Client: The target is a bacterial carrier domain-containing protein: MSELQRLRDAFRTALDLPADAPVDDLRYQDNEKWDSLAHMSLVAAIEDEFSVMIDTDDVIGMSSFGEAVRILGKYGVDVK

The starting binder is a nanobody: QVQLVESGGGSVQPGGSLRLSCVVSGYTSRIRAVGWFRQVPGKGLEWVSGILLRSGLGYYADSVKGRFTISQDNAKNTVYLQMNSLKPEDTAMYYCAALLRDDEIGIFRWYWGKGTQVTVSS

Co-folded model of the target and the binder:
Amino acid sequence: MSELQRLRDAFRTALDLPADAPVDDLRYQDNEKWDSLAHMSLVAAIEDEFSVMIDTDDVIGMSSFGEAVRILGKYGVDVK
Amino acid sequence: QVQLVESGGGSVQPGGSLRLSCVVSGYTSRIRAVGWFRQVPGKGLEWVSGILLRSGLGYYADSVKGRFTISQDNAKNTVYLQMNSLKPEDTAMYYCAALLRDDEIGIFRWYWGKGTQVTVSS
Repeated sequence: MSELQRLRDAFRTALDLPADAPVDDLRYQDNEKWDSLAHMSLVAAIEDEFSVMIDTDDVIGMSSFGEAVRILGKYGVDVK
Repeated sequence: QVQLVESGGGSVQPGGSLRLSCVVSGYTSRIRAVGWFRQVPGKGLEWVSGILLRSGLGYYADSVKGRFTISQDNAKNTVYLQMNSLKPEDTAMYYCAALLRDDEIGIFRWYWGKGTQVTVSS
């Protein structure tokens, strides 16, 4: 499974979305399911999935799928 | 198996304070987050607060922001919920829960404690 598919699945699981839900353009303000609980769950899933420790500022700034991709790049994960 | 034991509940007057504790055992290195939820009899479960154990970053429902503070003591495997300026509406059974991946089914699940009662009344 590609890194990109793994990230998509993390978003789908954390936000309680269907397994085929489009997530690549997802932004915090565009999805009512992306509340504080979902955000916490998403960060936990990403840290576990990619074996990274995401700093507090990056956790706070992870406001979209695209931003998640950029942030993972900082930690050596090239999401393709 | 993960086990969670809540304590610190009790009765207080409006405006009072309580500190809840959640002692976590089993699988502690695999736990990613701990949360507090509450339930009023006859109502659904409401998320209150959570903490990401790696970063220490706390999250709060809008109804408790500014009044409740979540924190952790990793040496004791304990998560605390400091509840200040308590209101009658905060009366509920409070549960802590741990979020971790279930290796057998490969998905994240919440594992629940048994709860501690908080009652706010004059």

What is the site like?

Consultant: It is mostly helical. The target's Leu37, Met40, Val43, Ala44, Val59 and Ile60 offer nonpolar surface, Glu47 and Asp48 supply negative charge, and a loop contributes Met53, Ile54 and Asp55. Every structure and outcome here reflects a model's prediction, with nothing measured at the bench. The starting nanobody, our first incumbent or best design so far, has no reliable placement on the target. Numbering runs sequentially along each chain, with no antibody scheme.

Client: What about arginine in place of the nanobody's Gly50, tryptophan in place of Arg54 and aspartate in place of Phe108?

Consultant: That variant is expected to reduce affinity. It alters size and charge in CDR2 and CDR3, but neither design docks convincingly, so contacts cannot explain the result.

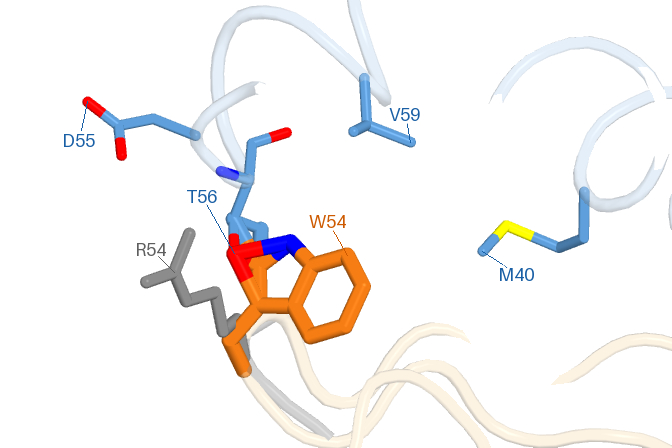
Tryptophan in place of Arg54 near target Met40, Asp55, Thr56 and Val59, with the old side chain overlaid in gray, the new one orange and target residues blue. These views use one predicted model apiece and draw its polar contacts as dashes; the discussion ignores those that don't recur across predictions.

Client: And serine in place of Gly50, with isoleucine in place of Phe108?

Consultant: By the model, it is less likely to bind. These mutations are chemically milder, yet the placement remains uncertain and neither can be singled out.

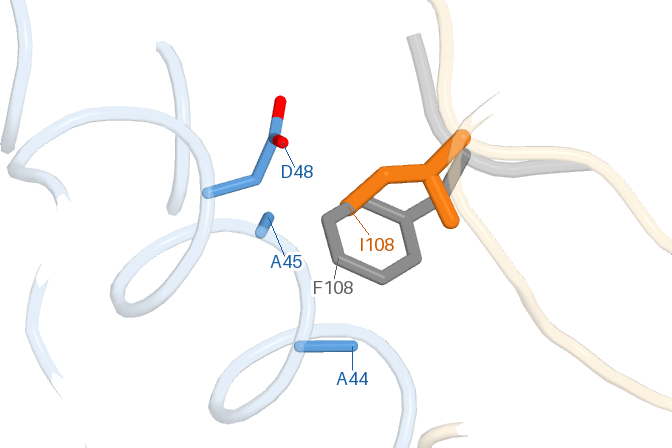
Isoleucine in place of Phe108, overlaid near target Ala44, Ala45 and Asp48.

Client: Threonine in place of Gly50, alone?

Consultant: This mutation is expected to reduce affinity. The position may need glycine's small size or backbone freedom, though there is no trustworthy pose to confirm that.

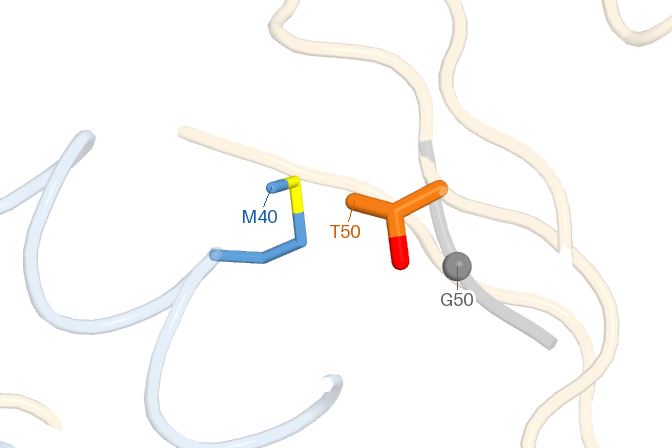
Threonine in place of Gly50, near target Met40.

Client: How about phenylalanine in place of Leu57, isoleucine in place of Tyr59 and glutamine in place of Leu99?

Consultant: The model makes binding less likely. CDR2 gains one ring and loses another while CDR3 gains a polar group, but the docking is too uncertain to say which matters.

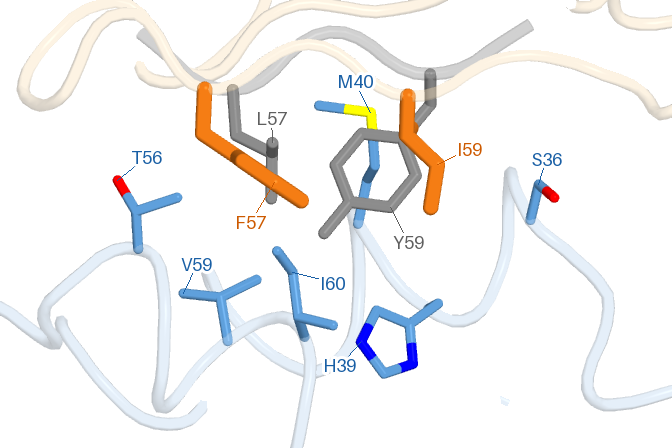
Isoleucine in place of Tyr59 and phenylalanine in place of Leu57, near target Ser36, His39, Met40, Thr56, Val59 and Ile60.

Client: Tryptophan in place of Phe108?

Consultant: Expected affinity is about unchanged. A larger aromatic seems tolerated at this CDR3 position, but it does not settle the pose, and the incumbent stays.

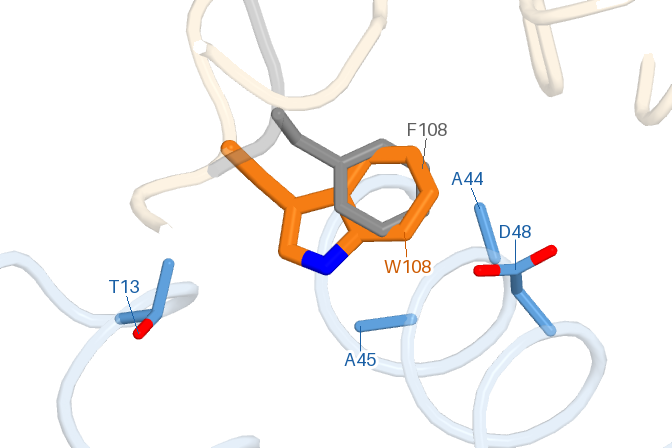
Tryptophan in place of Phe108, near target Thr13, Ala44, Ala45 and Asp48.

Client: Asparagine in place of Gly50, histidine in place of Tyr59 and leucine in place of Phe108?

Consultant: Together they are expected to reduce affinity. No dependable interface emerges. Replacing Gly50 alone was already unfavorable, so it is a suspect, but the other mutations may contribute.

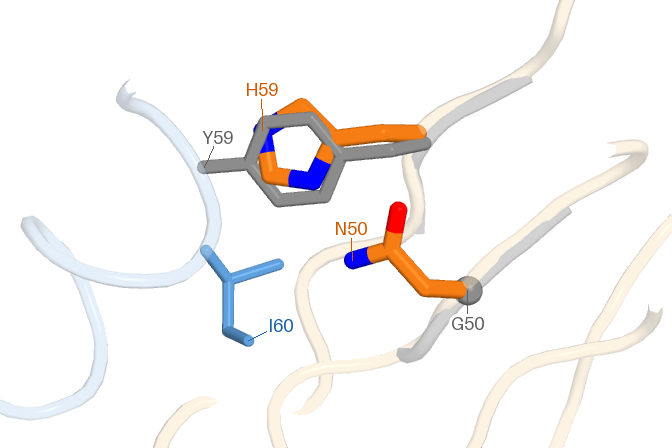
Histidine in place of Tyr59 and asparagine in place of Gly50, overlaid near target Ile60.

Client: Serine in place of Gly50, with proline in place of Leu99?

Consultant: This pair is less likely to bind, by the model. Proline restricts the backbone and could distort the base of CDR3, although the unresolved docking leaves that a guess.

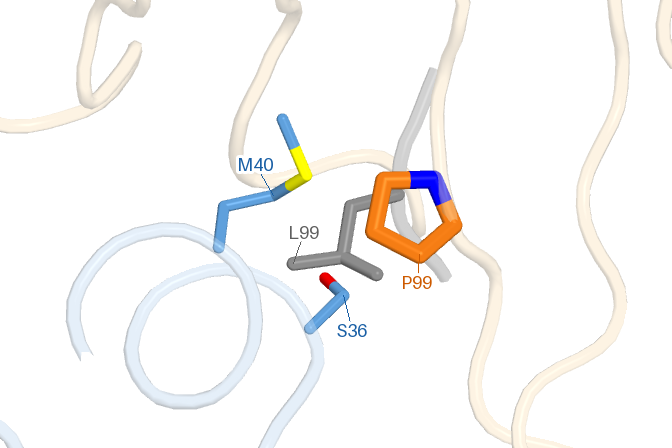
Proline in place of Leu99, overlaid near target Ser36 and Met40.

Client: Within CDR3, what about methionine in place of Leu100, lysine in place of Arg101 and arginine in place of Ile107?

Consultant: These are expected to enhance affinity greatly, and the variant becomes the incumbent. A confident pose appears. Lys101 lies against the target's Asp48 and forms a salt bridge with it, Arg107 rests on the target's Thr13, and Met100 makes no consistent contact. Added positive charge plausibly suits this acidic target, but the credit belongs to the set.

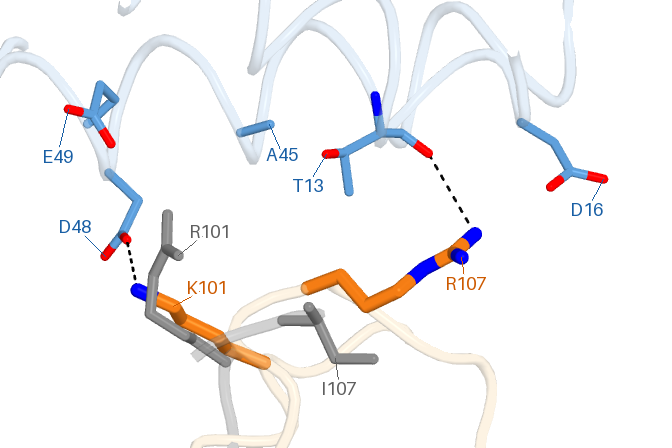
Lysine in place of Arg101 and arginine in place of Ile107, near target Thr13, Asp16, Ala45, Asp48 and Glu49.

Client: From there, valine in place of Leu52, phenylalanine in place of Tyr59 and tyrosine in place of Leu99?

Consultant: By the model, binding becomes less likely. Leu52 sat firmly on the target's Met40, which the shorter valine only grazes. Phe59 keeps Tyr59's contacts with target His39 and Met40 but trades Ser36 for Val59. Tyr99 presses on target Ser41 and Ala44, which leucine merely brushed.

Elsewhere, the binder's Arg32 and Arg54 lose their salt bridges to target Glu47, and Arg54 loses its hydrogen bond to the backbone of target Ile54. Those losses may outweigh the gains, which include a salt bridge from Lys101 to target Glu49.

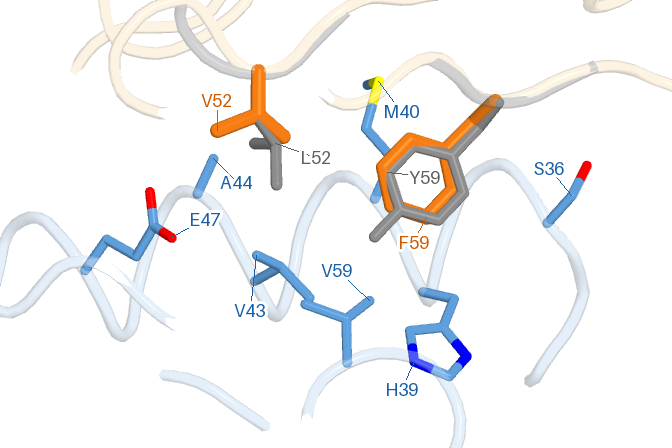
Phenylalanine in place of Tyr59 and valine in place of Leu52, overlaid near target Ser36, His39, Met40, Val43, Ala44, Glu47 and Val59.

Client: Serine in place of Gly56 and alanine in place of Gly58?

Consultant: The pair is expected to enhance affinity and is carried forward. Neither position holds a steady target contact before or after, so contacts offer no explanation. Replacing flexible glycines might help CDR2 keep its shape.

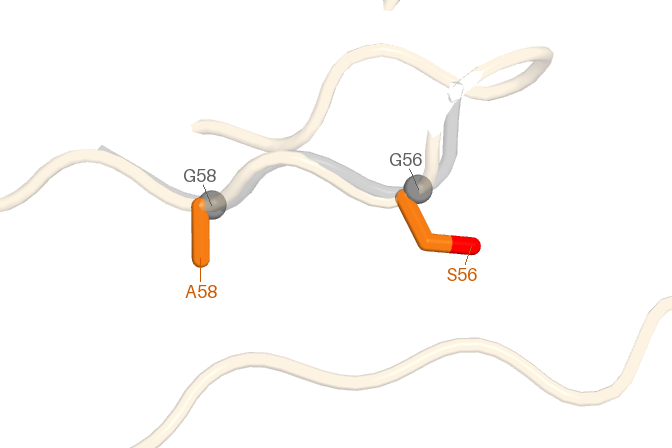
Serine in place of Gly56 and alanine in place of Gly58, with no target residue close enough to draw.

Client: Leucine in place of Ser55?

Consultant: The model finds this more likely to bind, making it the new incumbent. In CDR2, serine lay against the target's Thr56, whereas leucine meets the target's Asp55 and Val59. Covering that valine with a nonpolar side chain probably accounts for the gain.

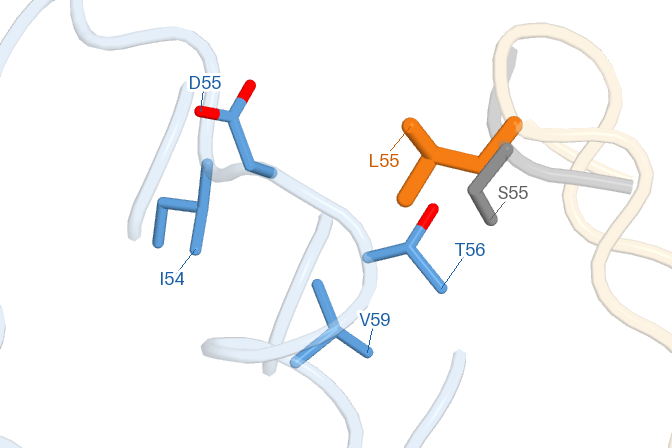
Leucine in place of Ser55, near target Ile54, Asp55, Thr56 and Val59.

Client: Leucine in place of Arg32, arginine in place of Gly50 and glutamine in place of Arg107?

Consultant: Expected affinity is sharply reduced, and the pose is no longer credible. In CDR1, Arg32 lay on target Ala44 and formed salt bridges with Glu47 and Asp48, which leucine cannot do. Gly50 just reached the target's Met40, so arginine may crowd it. Glutamine removes the charge from the side chain that rested on target Thr13. Any of these could be responsible.

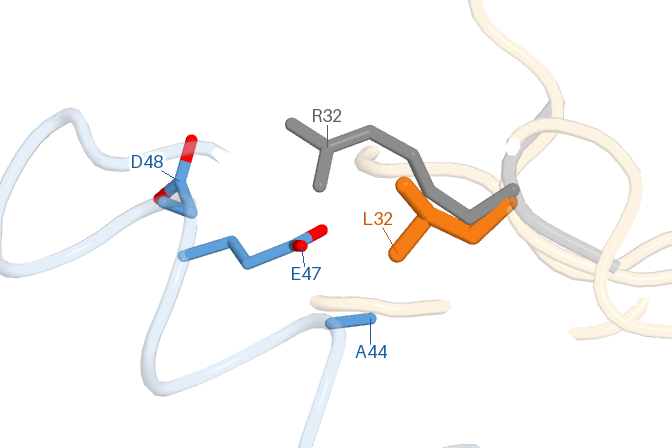
Leucine in place of Arg32, overlaid near target Ala44, Glu47 and Asp48.

Client: Leucine in place of Ile51, arginine in place of Leu52 and tyrosine in place of Trp110?

Consultant: That is far less likely to bind, by the model. Position 51 loses a faint contact with target Met40. Arg52 keeps Met40 and bonds to target Glu47 and the Ile54 backbone, but the binder's Arg54 loses its own bridge to Glu47. Tyr110 retains target Leu37 and hydrogen-bonds to its backbone, yet gives up Met40.

The pose shifts, and despite some new CDR2 packing, the framework's Trp47 comes off target Leu37 and Met40. The new polar bonds apparently cannot repay that lost nonpolar cover.

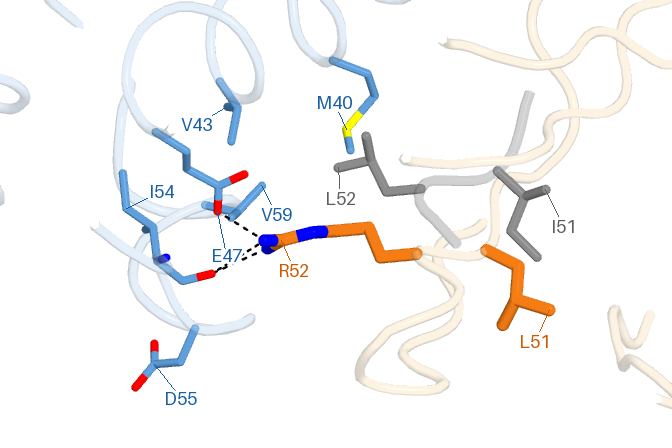
Arginine in place of Leu52 and leucine in place of Ile51, near target Met40, Val43, Glu47, Ile54, Asp55 and Val59.

Client: Threonine in place of Arg54 and tyrosine in place of Leu57?

Consultant: They are expected to reduce affinity greatly. Threonine still touches the target's Met53, but lacks arginine's salt bridge to Glu47 and hydrogen bond to the Ile54 backbone. Tyr57 keeps leucine's contacts with target Thr56 and Ile60 while losing Val59. Both charge pairing and nonpolar fit may matter.

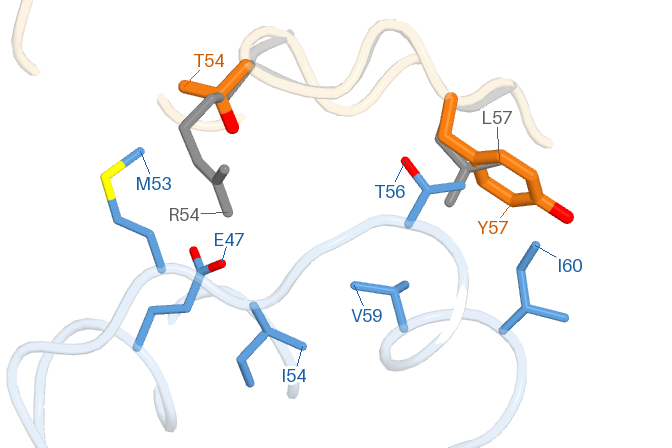
Tyrosine in place of Leu57 and threonine in place of Arg54, near target Glu47, Met53, Ile54, Thr56, Val59 and Ile60.

Client: Phenylalanine in place of Leu99?

Consultant: The model rates it less likely to bind. Leucine skimmed target Met40, Ser41 and Ala44. The ring sits firmly on Ser41 and Ala44, and the binder's Leu52 gains target Val43. Extra contact does not explain a decline; perhaps the ring is too bulky here, as tyrosine may have been.

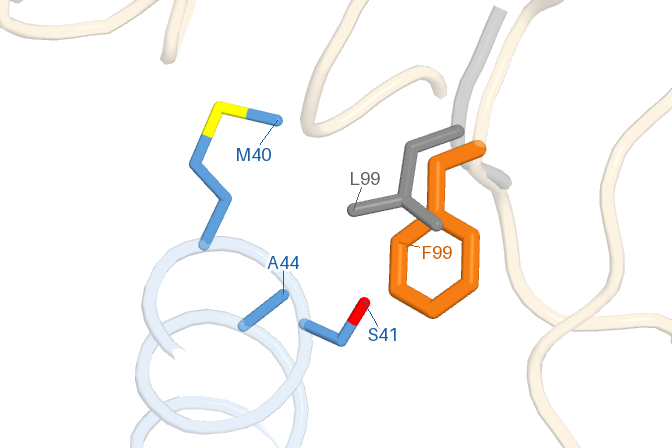
Phenylalanine in place of Leu99, near target Met40, Ser41 and Ala44.

Client: Tryptophan in place of Leu52 and asparagine in place of Arg54?

Consultant: A large reduction in affinity is expected. Tryptophan extends from target Met40 onto Val43 and Val59, but asparagine keeps none of Arg54's contacts. The binder's Arg32 also loses target Ala44 and its bridge to Asp48, while Leu55 loses target Val59. The big ring may displace its neighbors, though its effect cannot be separated from losing the arginine.

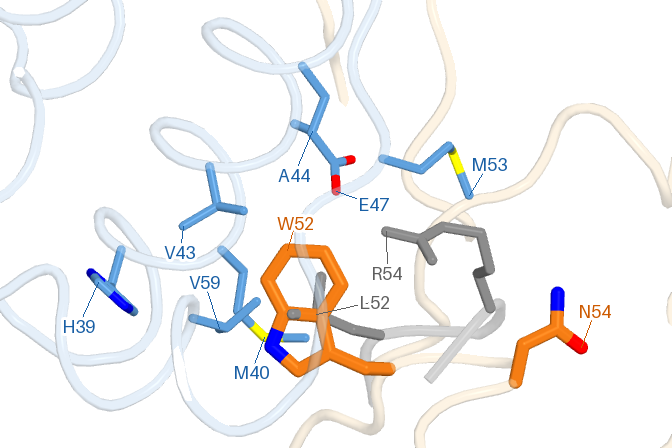
Tryptophan in place of Leu52 and asparagine in place of Arg54, near target His39, Met40, Val43, Ala44, Glu47, Met53 and Val59.

Client: Tyrosine in place of Leu55 and lysine in place of Arg107?

Consultant: Binding is less likely, by the model. Tyrosine keeps target Val59, trades Asp55 for Ile54 and Thr56, and hydrogen-bonds to Glu47 and the Ile54 backbone. Lysine rests on target Thr13 as arginine did. The contacts give no clear cause, though tyrosine may compete for partners that the binder's Arg54 already uses.

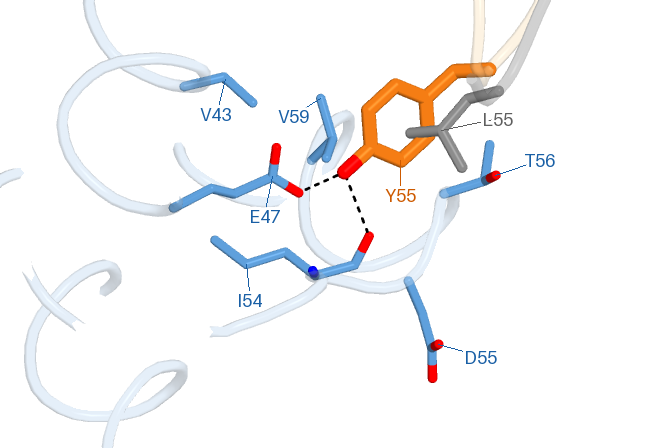
Tyrosine in place of Leu55, near target Val43, Glu47, Ile54, Asp55, Thr56 and Val59.

Client: Valine in place of Tyr59?

Consultant: On its own, this is expected to reduce affinity greatly. Tyrosine spanned the target's Ser36, His39 and Met40, while valine reaches only Met40. The long aromatic side chain seems necessary to cover that stretch of helix.

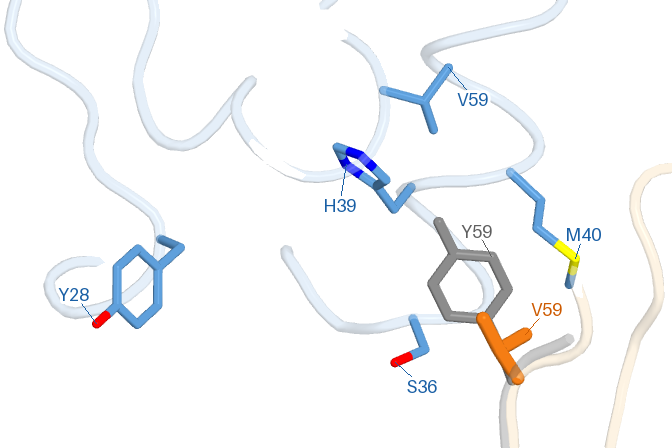
Valine in place of Tyr59, near target Tyr28, Ser36, His39, Met40 and Val59.

Client: Which design comes out best overall?

Consultant: The incumbent carrying Leu55, Ser56, Ala58, Met100, Lys101 and Arg107. It has a confident modelled interface and is far more likely to bind than the start, by the model.

Its sequence is: QVQLVESGGGSVQPGGSLRLSCVVSGYTSRIRAVGWFRQVPGKGLEWVSGILLRLSLAYYADSVKGRFTISQDNAKNTVYLQMNSLKPEDTAMYYCAALMKDDEIGRFRWYWGKGTQVTVSS

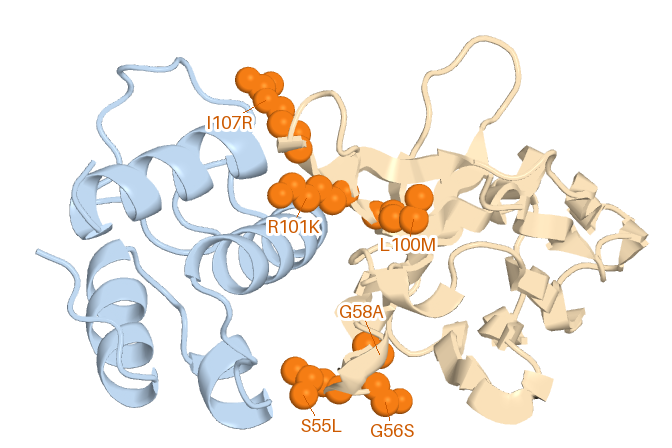
The whole final complex, with the target pale blue, the binder pale orange and side chains that differ from the start as orange spheres.

Client: So what does this target want from a binder?

Consultant: The predictions favor nonpolar cover flanked by positive charge. The binder's Phe37, Trp47, Leu52 and Trp110 cover the target's Leu37 and Met40 patch, with Tyr59 extending along Ser36 and His39. Leucines at binder positions 55 and 57 suit the surface around target Val59, and Phe108 lies over target Ala44, Ala45 and Asp48.

For the target's Glu47 and Asp48, they favor long, basic side chains: Arg32, Arg54 and Lys101, with Arg107 on target Thr13. They also prefer Ser56 and Ala58 together over glycines in CDR2.

They disfavor shortening Tyr59, putting a ring at 99 and, more tentatively, replacing Gly50. Changing Leu52 or neutralizing the interface arginines also fares poorly, though only combined mutations show this. Above all, avoid adding contacts at the cost of the existing salt bridges or the cover over target Met40.